# A nanobody against Mlr0862, mutation by mutation

An arginine on one of the target's helices is the landmark of this site: the nanobody's CDR1 backbone hydrogen-bonds to it, while side chains from CDR2 and CDR3 lie against it. The target is the Mlr0862 protein from an unclassified Aureimonas, possibly just one domain of it, and the binder is a 122-residue nanobody. All structures here are models, and every effect on binding comes from a computed assessment of the interface, with no experiment behind it.

Target sequence: MVKKGFETDATIDDQATSLAIEGLSFVASDTVLFNRFLRLTGLELENLRDAAGEPAFLAGVLDFIIGDETTLEEFAAHAGVRPQDVAAARRAFGTDYAESFS

Starting nanobody: QVQLQESGGGLVQAGGSLRLSCAASGNIDNAIAMGWYRQAPGKERELVAGIIYGRGTFYADSVKGRFTISRDNAKNTVYLQMNSLKPEDTAVYYCAVMLINENSERPVEYYWGQGTQVTVSS

Here is the predicted structure of the unmutated complex.
């Protein structure tokens, strides 16, 4: 018997995916913000389409937004959610924690 | 530039079905994502269903199992098949496509259709 490790992850994944897509749209609507996103993630524009199919990419979009308080507040207002809803969506993408070395 | 035109909306009784179509006037082969949103009166716009290139489809919980999103690349069209419709599905439905713009200061562009009304009577 194989379990996925999360009881509600399928439903949460779809909602988190939706918010991450809105996050990408939000970030991409501001040229300065988007260029910073590419610099921080190391992505090239030519690879963006293929990268967008990776769960890690969408999680990375949310990480970028969460990593700057002003960006987070503006995005949350844009999306009609609370900043903590954005953090919750990020957690739905993965079980691995980058902060294990802090 | 891309223009999106929705069609297929209308009035239908609860339990019925509708198929929405979204015809693109430009090339959407390089879309990162495409999908359907809806907005009911007095409510915020919400995602209904989407397709992410390389990952597949995803659905809002409220429509999962009843709605199916699909794409016909040959016809440059995105579809939303809506079955088992409920009065709470009443909304204006919008098609959206997210594209890469390789030549621009706006590297990702997001296009919206004009919307099509779906009304589900009880």
């Amino acid at each position: 018997m194989v379990k996925k490790g999360f009881e509600t992850d399928a439903t949460i994944d779809d909602q988190a995916t939706s918010l991450a897509i809105e996050g990408l749209s939000f970030v991409a609507s501001d040229t300065v913000l988007f260029n910073r996103f590419l610099r921080l993630t190391g992505l090239e524009l030519e690879n963006l389409r293929d990268a967008a199919g990776e769960p890690a990419f969408l999680a990375g979009v949310l990480d970028f937004i969460i990593g700057d308080e002003t960006t987070l507040e503006e995005f949350a207002a844009h999306a009609g959610v609370r900043p903590q809803d954005v953090a919750a969506a990020r957690r739905a993408f993965g079980t691995d924690y980058a902060e294990s070395f802090s | 530039q891309v223009q999106l035109q929705e069609s297929g909306g209308g009035l239908v009784q609860a339990g019925g079905s509708l198929r929405l179509s979204c015809a693109a006037s430009g090339n959407i082969d390089n879309a990162i994502a495409m999908g359907w949103y809806r907005q009911a009166p007095g409510k915020e716009r919400e995602l209904v269903a989407g397709i992410i290139y390389g990952r597949g489809t995803f659905y809002a919980d409220s429509v999962k199992g009843r709605f199916t999103i699909s794409r016909d690349n040959a016809k440059n069209t995105v579809y939303l098949q809506m079955n088992s419709l409920k009065p709470e599905d009443t909304a204006v439905y919008y098609c959206a496509v997210m594209l890469i713009n390789e030549n621009s200061e706006r590297p990702v562009e997001y296009y919206w259709g004009q919307g099509t009304q779906v009304t589900v009577s009880s």

Numbering is sequential along each chain and follows no antibody scheme. The arginine is target R49, and the site around it is mostly helical, with nonpolar residues such as I21, F34 and L45 and acidic ones such as D14, E22 and D50. Every mutation is in the nanobody, and each mutant is compared with the template, meaning the best design so far.

## N30G

N30, in CDR1, only grazes target R49. With glycine in its place, predicted binding is essentially unchanged, and the template stays. Glycine keeps the same faint contact, which suggests that the asparagine side chain contributes little.

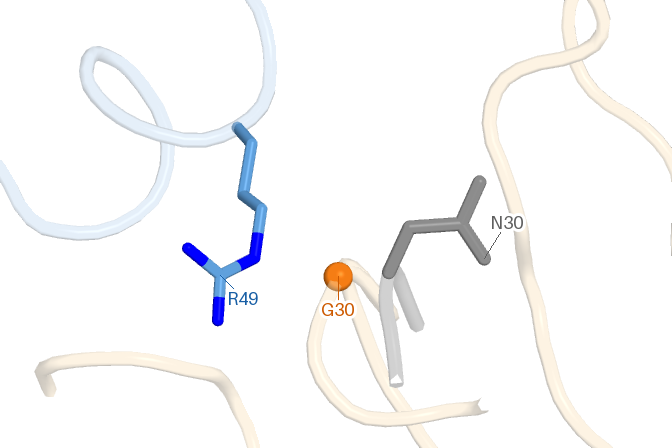
N30G beside target R49, with the old side chain in gray, the new residue in orange and the target's residues in blue. Only one of the repeated predictions is pictured each time, with dashes for its possible hydrogen bonds; the text counts only contacts that most of the models share.

## I52T

I52, in CDR2, rests against target I21 and A52. Computed binding goes down sharply with threonine, and the mutation is dropped. The mutant cannot be placed reliably, so its contacts are unknown. Threonine keeps the branched shape but is shorter and carries a hydroxyl, probably a poor match for this nonpolar patch.

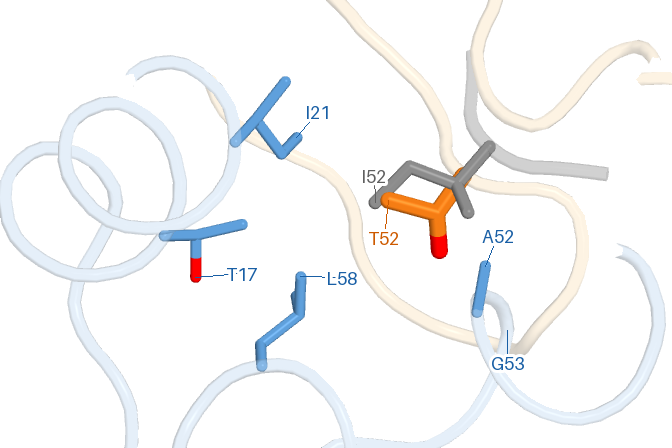
I52T with target T17, I21, A52, G53 and L58.

## F58Y

The ring of F58, also in CDR2, lies along target D14, T17 and S18. The tyrosine mutant ranks lower and is set aside. Its position on the target is uncertain too, so any explanation is tentative, but there may be no room for an added hydroxyl at the tip of the ring.

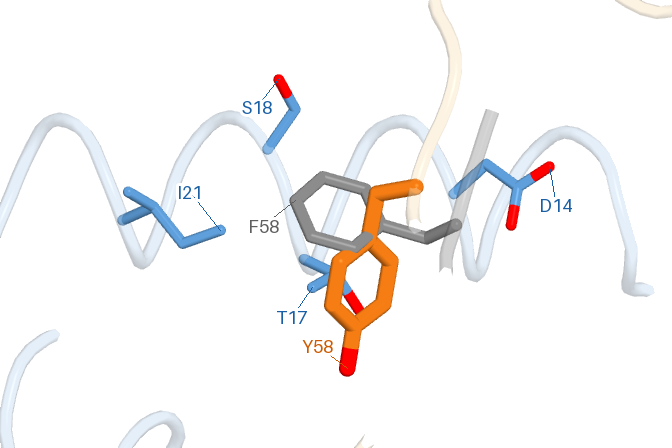
F58Y with target D14, T17, S18 and I21.

## Y53H

Y53, in CDR2, leans on target R49 and D50 without hydrogen-bonding to either. The predicted effect of histidine is positive, and this mutant becomes the template.

H53 still lies against R49, but it now forms hydrogen bonds to R49 and D50, and its backbone bonds to that of target G53. The smaller imidazole ring can both donate and accept hydrogen bonds, which probably suits a spot with a basic and an acidic residue side by side.

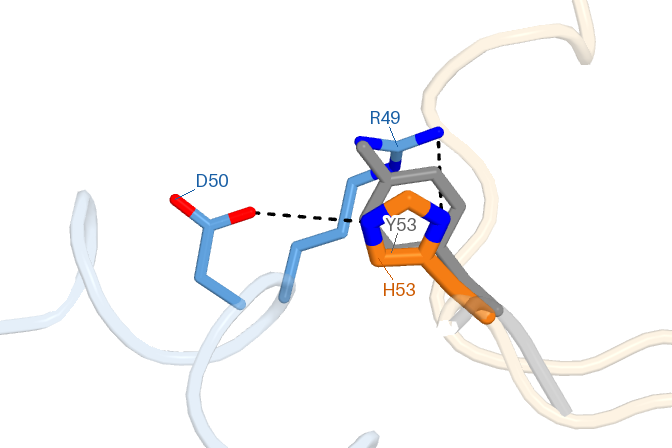
Y53H with target R49 and D50.

## F58I

On the template carrying H53, F58 still covers target D14, T17 and S18. Computed binding goes up with isoleucine, and the mutation is carried forward.

I58 touches D14 and S18 but gives up T17, and the wider interface shifts. Nanobody R45 and R55 gain salt bridges to target E22 and D14, respectively, and H53 settles against D50. Meanwhile nanobody I52, M98 and V108 lose their respective contacts with target A52, L24 and F34. Taken with the tyrosine result, this suggests that a compact side chain at 58 lets the nanobody sit where its arginines can reach the target's acids.

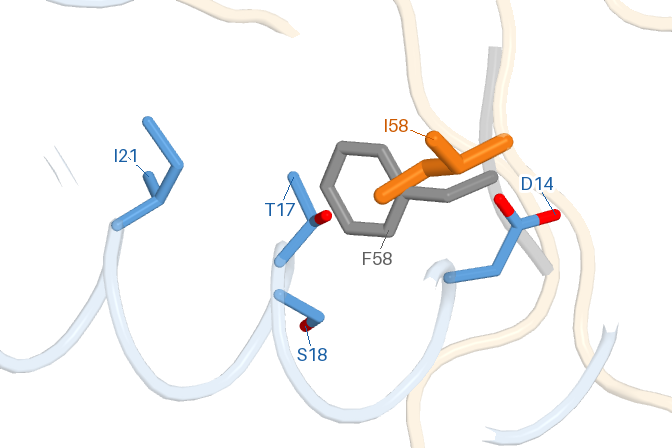
F58I with target D14, T17, S18 and I21.

## R106P

R106, in CDR3, just brushes target A28 and S29. Proline leaves predicted binding about where it was and is not kept. It does fit more closely against both residues, and nanobody M98 and E105 pick up contacts with target L24 and T31, respectively. Evidently, more contact need not mean a higher rank.

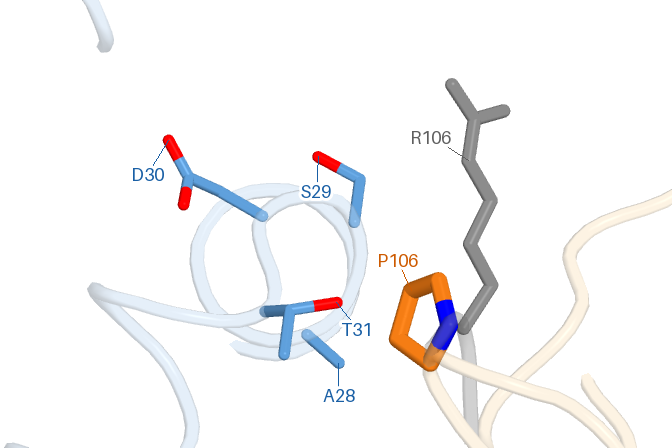
R106P with target A28, S29, D30 and T31.

## E102P

E102, in CDR3, has no consistent contact with the target in this template. The proline mutant ranks about level, so glutamate stays. P102 makes only a glancing contact with target L45, and the loop appears to tolerate a more rigid residue here without profiting from it.

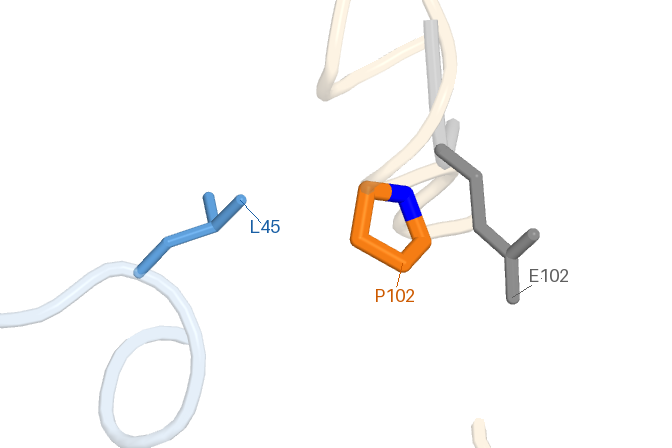
E102P beside target L45.

## I52D

In the current template, nanobody I52 sits against target I21. The predicted effect of aspartate is strongly negative, and isoleucine is retained. As with threonine, the model finds no dependable arrangement for the complex. Burying a carboxylate against a hydrocarbon side chain is costly, and the two results together point to a need for nonpolar bulk at 52.

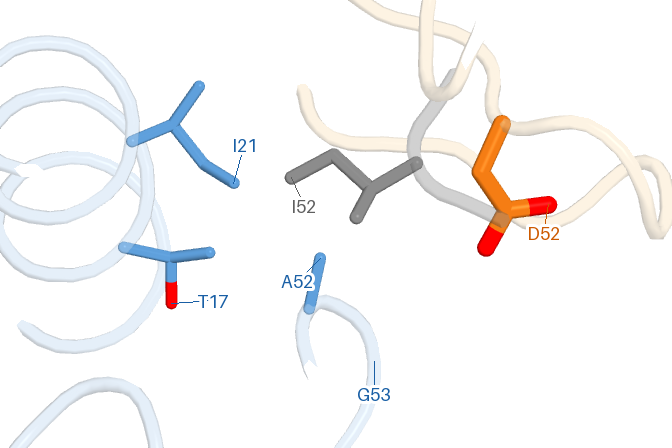
I52D, laid onto the template's pose, with target T17, I21, A52 and G53.

## I32M

I32, in CDR1, contacts target L48 and R49. With methionine, predicted binding is reduced, and the template stands.

The longer side chain keeps both partners and also reaches target L24 and A52, while nanobody N30, I52 and I100 gain contacts of their own. None of that explains the drop. One possibility is that flexible methionine costs more to hold in place than branched isoleucine.

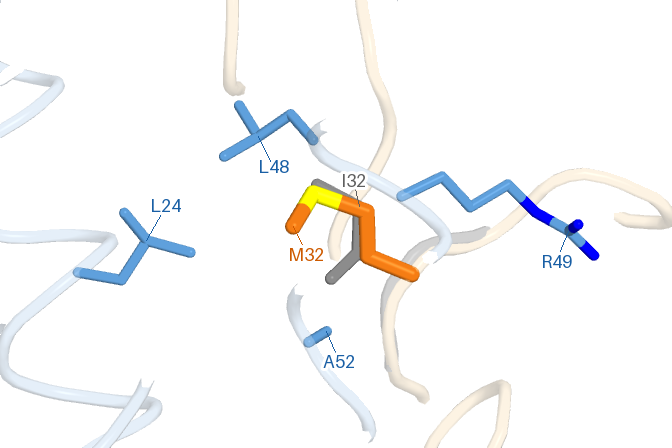
I32M with target L24, L48, R49 and A52.

## M98L

M98, in CDR3, lies against target I21 and S25. The leucine mutant ranks higher and takes over as the template.

L98 actually touches those residues only lightly. Elsewhere, nanobody E102 comes to rest on target L45, and I32 loses its contact with target L48. The contacts offer no clear reason for the gain, although a shorter, less flexible side chain may let CDR3 settle more comfortably.

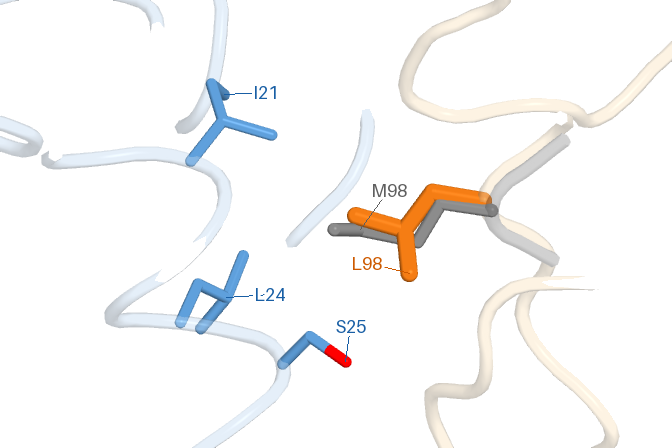
M98L with target I21, L24 and S25.

## P107I

P107, in CDR3, nestles against the hydrophobic pair of target F34 and L45. Computed binding goes down with isoleucine, so proline stays.

I107 keeps both partners, and the changes appear elsewhere. Nanobody R45 loses its salt bridge to target E22, R55 trades its hold on target T17 for contact with G53, and I100 gains target L48. Proline may fix a loop shape that seats the whole nanobody well, something hydrophobicity alone cannot supply.

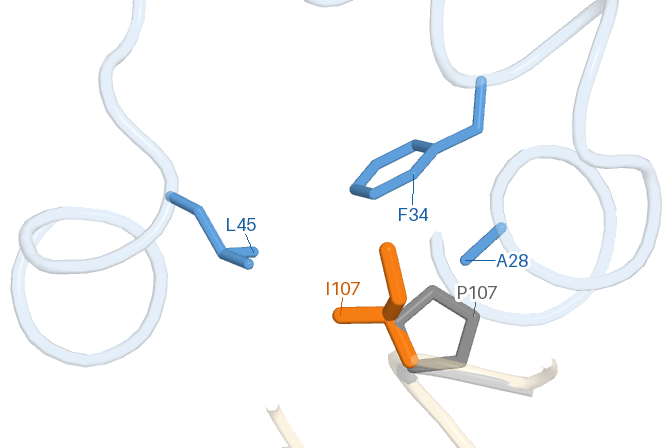
P107I with target A28, F34 and L45.

## R55Y

R55, in CDR2, forms a salt bridge with target D14 and both touches and hydrogen-bonds to T17. With tyrosine, predicted binding is much the same, and the mutation is not adopted.

The polar bonds disappear, but the ring lies against target T17, G53 and P55, and nanobody I52 regains target A52. The new packing seems to make up for the lost bonds.

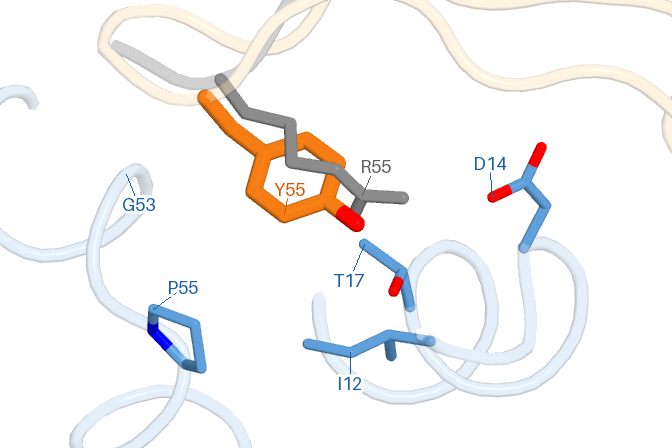
R55Y with target I12, D14, T17, G53 and P55.

## N103D

N103, in CDR3, makes no lasting contact with the target. The predicted effect of aspartate is neutral, and the template is unchanged. D103 also stays clear of the target, which probably explains why the added charge matters little. Nanobody R55 lies less snugly against target T17, at no evident cost.

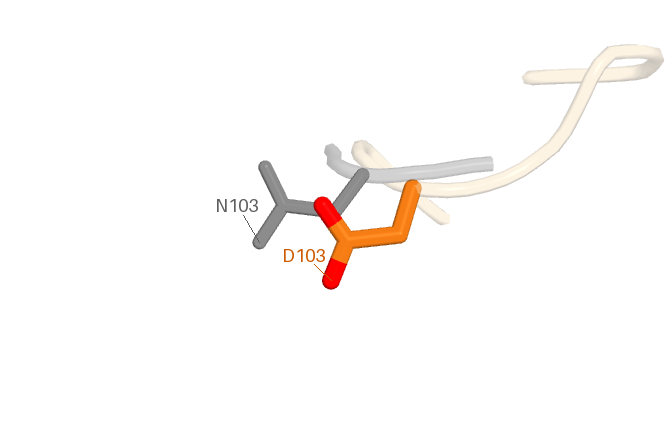
N103D, with no target residue close enough to be drawn.

## H53D

Nanobody H53 lies against target R49 and D50 and hydrogen-bonds to both, with a backbone bond to G53 as well. The aspartate mutant ranks far lower and is discarded.

D53 merely skims R49 and G53, and the hydrogen bonds are gone. Nanobody I100 and E102 also come off target L45, and a few new nonpolar contacts elsewhere do not compensate. An acid might seem a natural partner for R49, but it is probably repelled by the neighbouring D50, and it lacks the ring that both tyrosine and histidine lay against this pair.

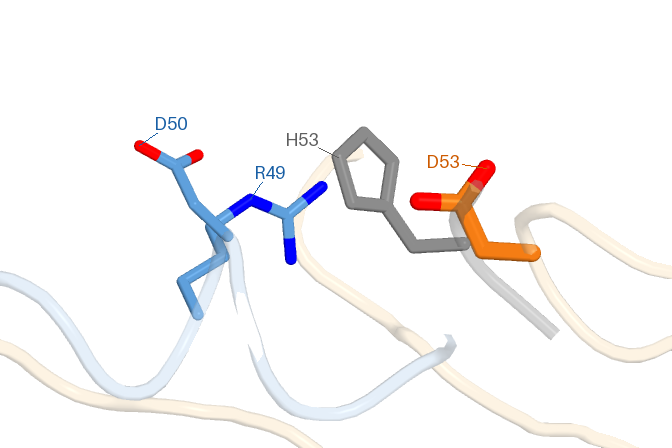
H53D with target R49 and D50.

## Y110L

Y110, in CDR3, spans target E22 and S25. Leucine reduces predicted binding and is not carried forward. L110 keeps the contact with S25 but no longer reaches E22, so the length and broad face of tyrosine are the likely advantage.

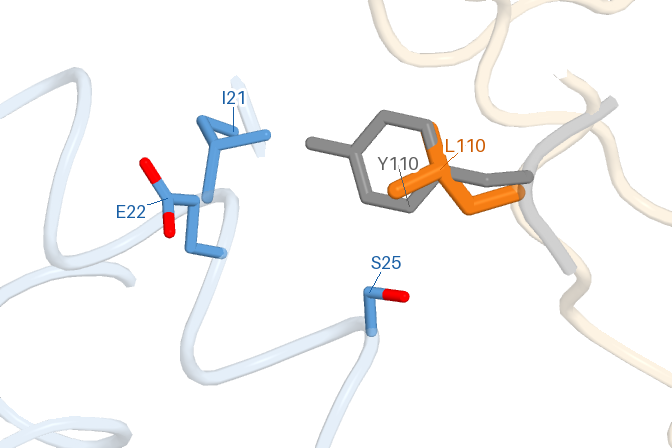
Y110L with target I21, E22 and S25.

## A31S

A31, in CDR1, hydrogen-bonds to target R49 through its backbone. Computed binding holds about steady with serine, and alanine remains. The bond survives, as one might expect when it does not involve the side chain. Nanobody R45 loses its salt bridge to target E22 and R55 loosens against T17, so those contacts do not seem decisive in themselves.

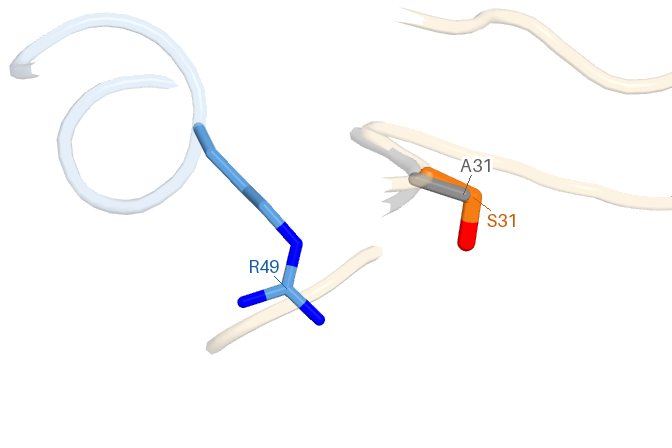
A31S beside target R49.

## E102L

Nanobody E102 now rests on target L45, with its negative charge close to that of target E46. The predicted effect of leucine is negative, and glutamate is kept.

L102 still touches L45 and removes the like-charge pairing, while I100 gains target L48 and R55 loses its packing against T17. These changes do not account for the result. Proline was tolerated here on an earlier template, so the trouble may lie with leucine itself more than with the loss of charge.

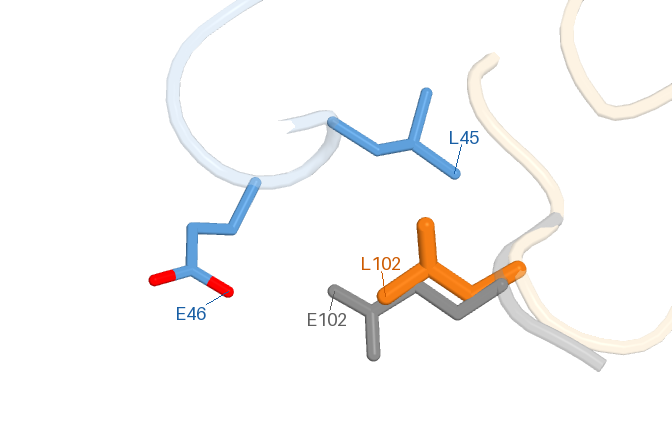
E102L with target L45 and E46.

## The resulting design

The best design is Y53H + F58I + M98L. It ranks far higher than the starting nanobody in predicted binding, and its interface is modelled with confidence.

Final nanobody: QVQLQESGGGLVQAGGSLRLSCAASGNIDNAIAMGWYRQAPGKERELVAGIIHGRGTIYADSVKGRFTISRDNAKNTVYLQMNSLKPEDTAVYYCAVLLINENSERPVEYYWGQGTQVTVSS

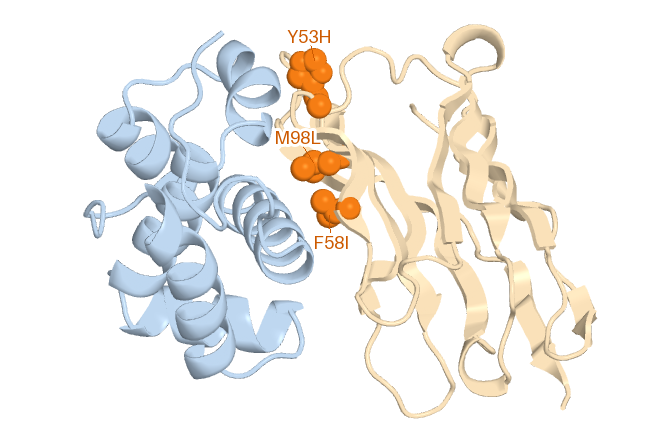
The whole complex, with the target in pale blue, the nanobody in pale orange and the side chains that differ from the start as orange spheres.

## What this target wants

The predictions favor a binder that surrounds target R49, with backbone hydrogen bonds from CDR1 residues 29 to 31 and packing from I32 and I100. At nanobody position 53 they favor histidine, a ring that can hydrogen-bond to both R49 and D50.

Nonpolar side chains need the right shape. The models prefer isoleucine at 52 against target I21, a compact isoleucine at 58 against D14 and S18, and leucine over methionine at 98. They also prefer proline at 107 against F34 and L45, and tyrosine at 110 across E22 and S25. Nanobody R55 and K64 pair with target D14, and R45 with E22, although tyrosine serves about as well at 55. Positions 30, 31, 103 and 106 tolerate the substitutions tried.

Above all, the predictions argue against a small polar or charged residue at 52 and an acid at 53. They also disfavor tyrosine at 58, methionine at 32, isoleucine at 107 and leucine at 102 or 110. On this surface, extra contact or hydrophobicity alone is a poor guide to computed binding.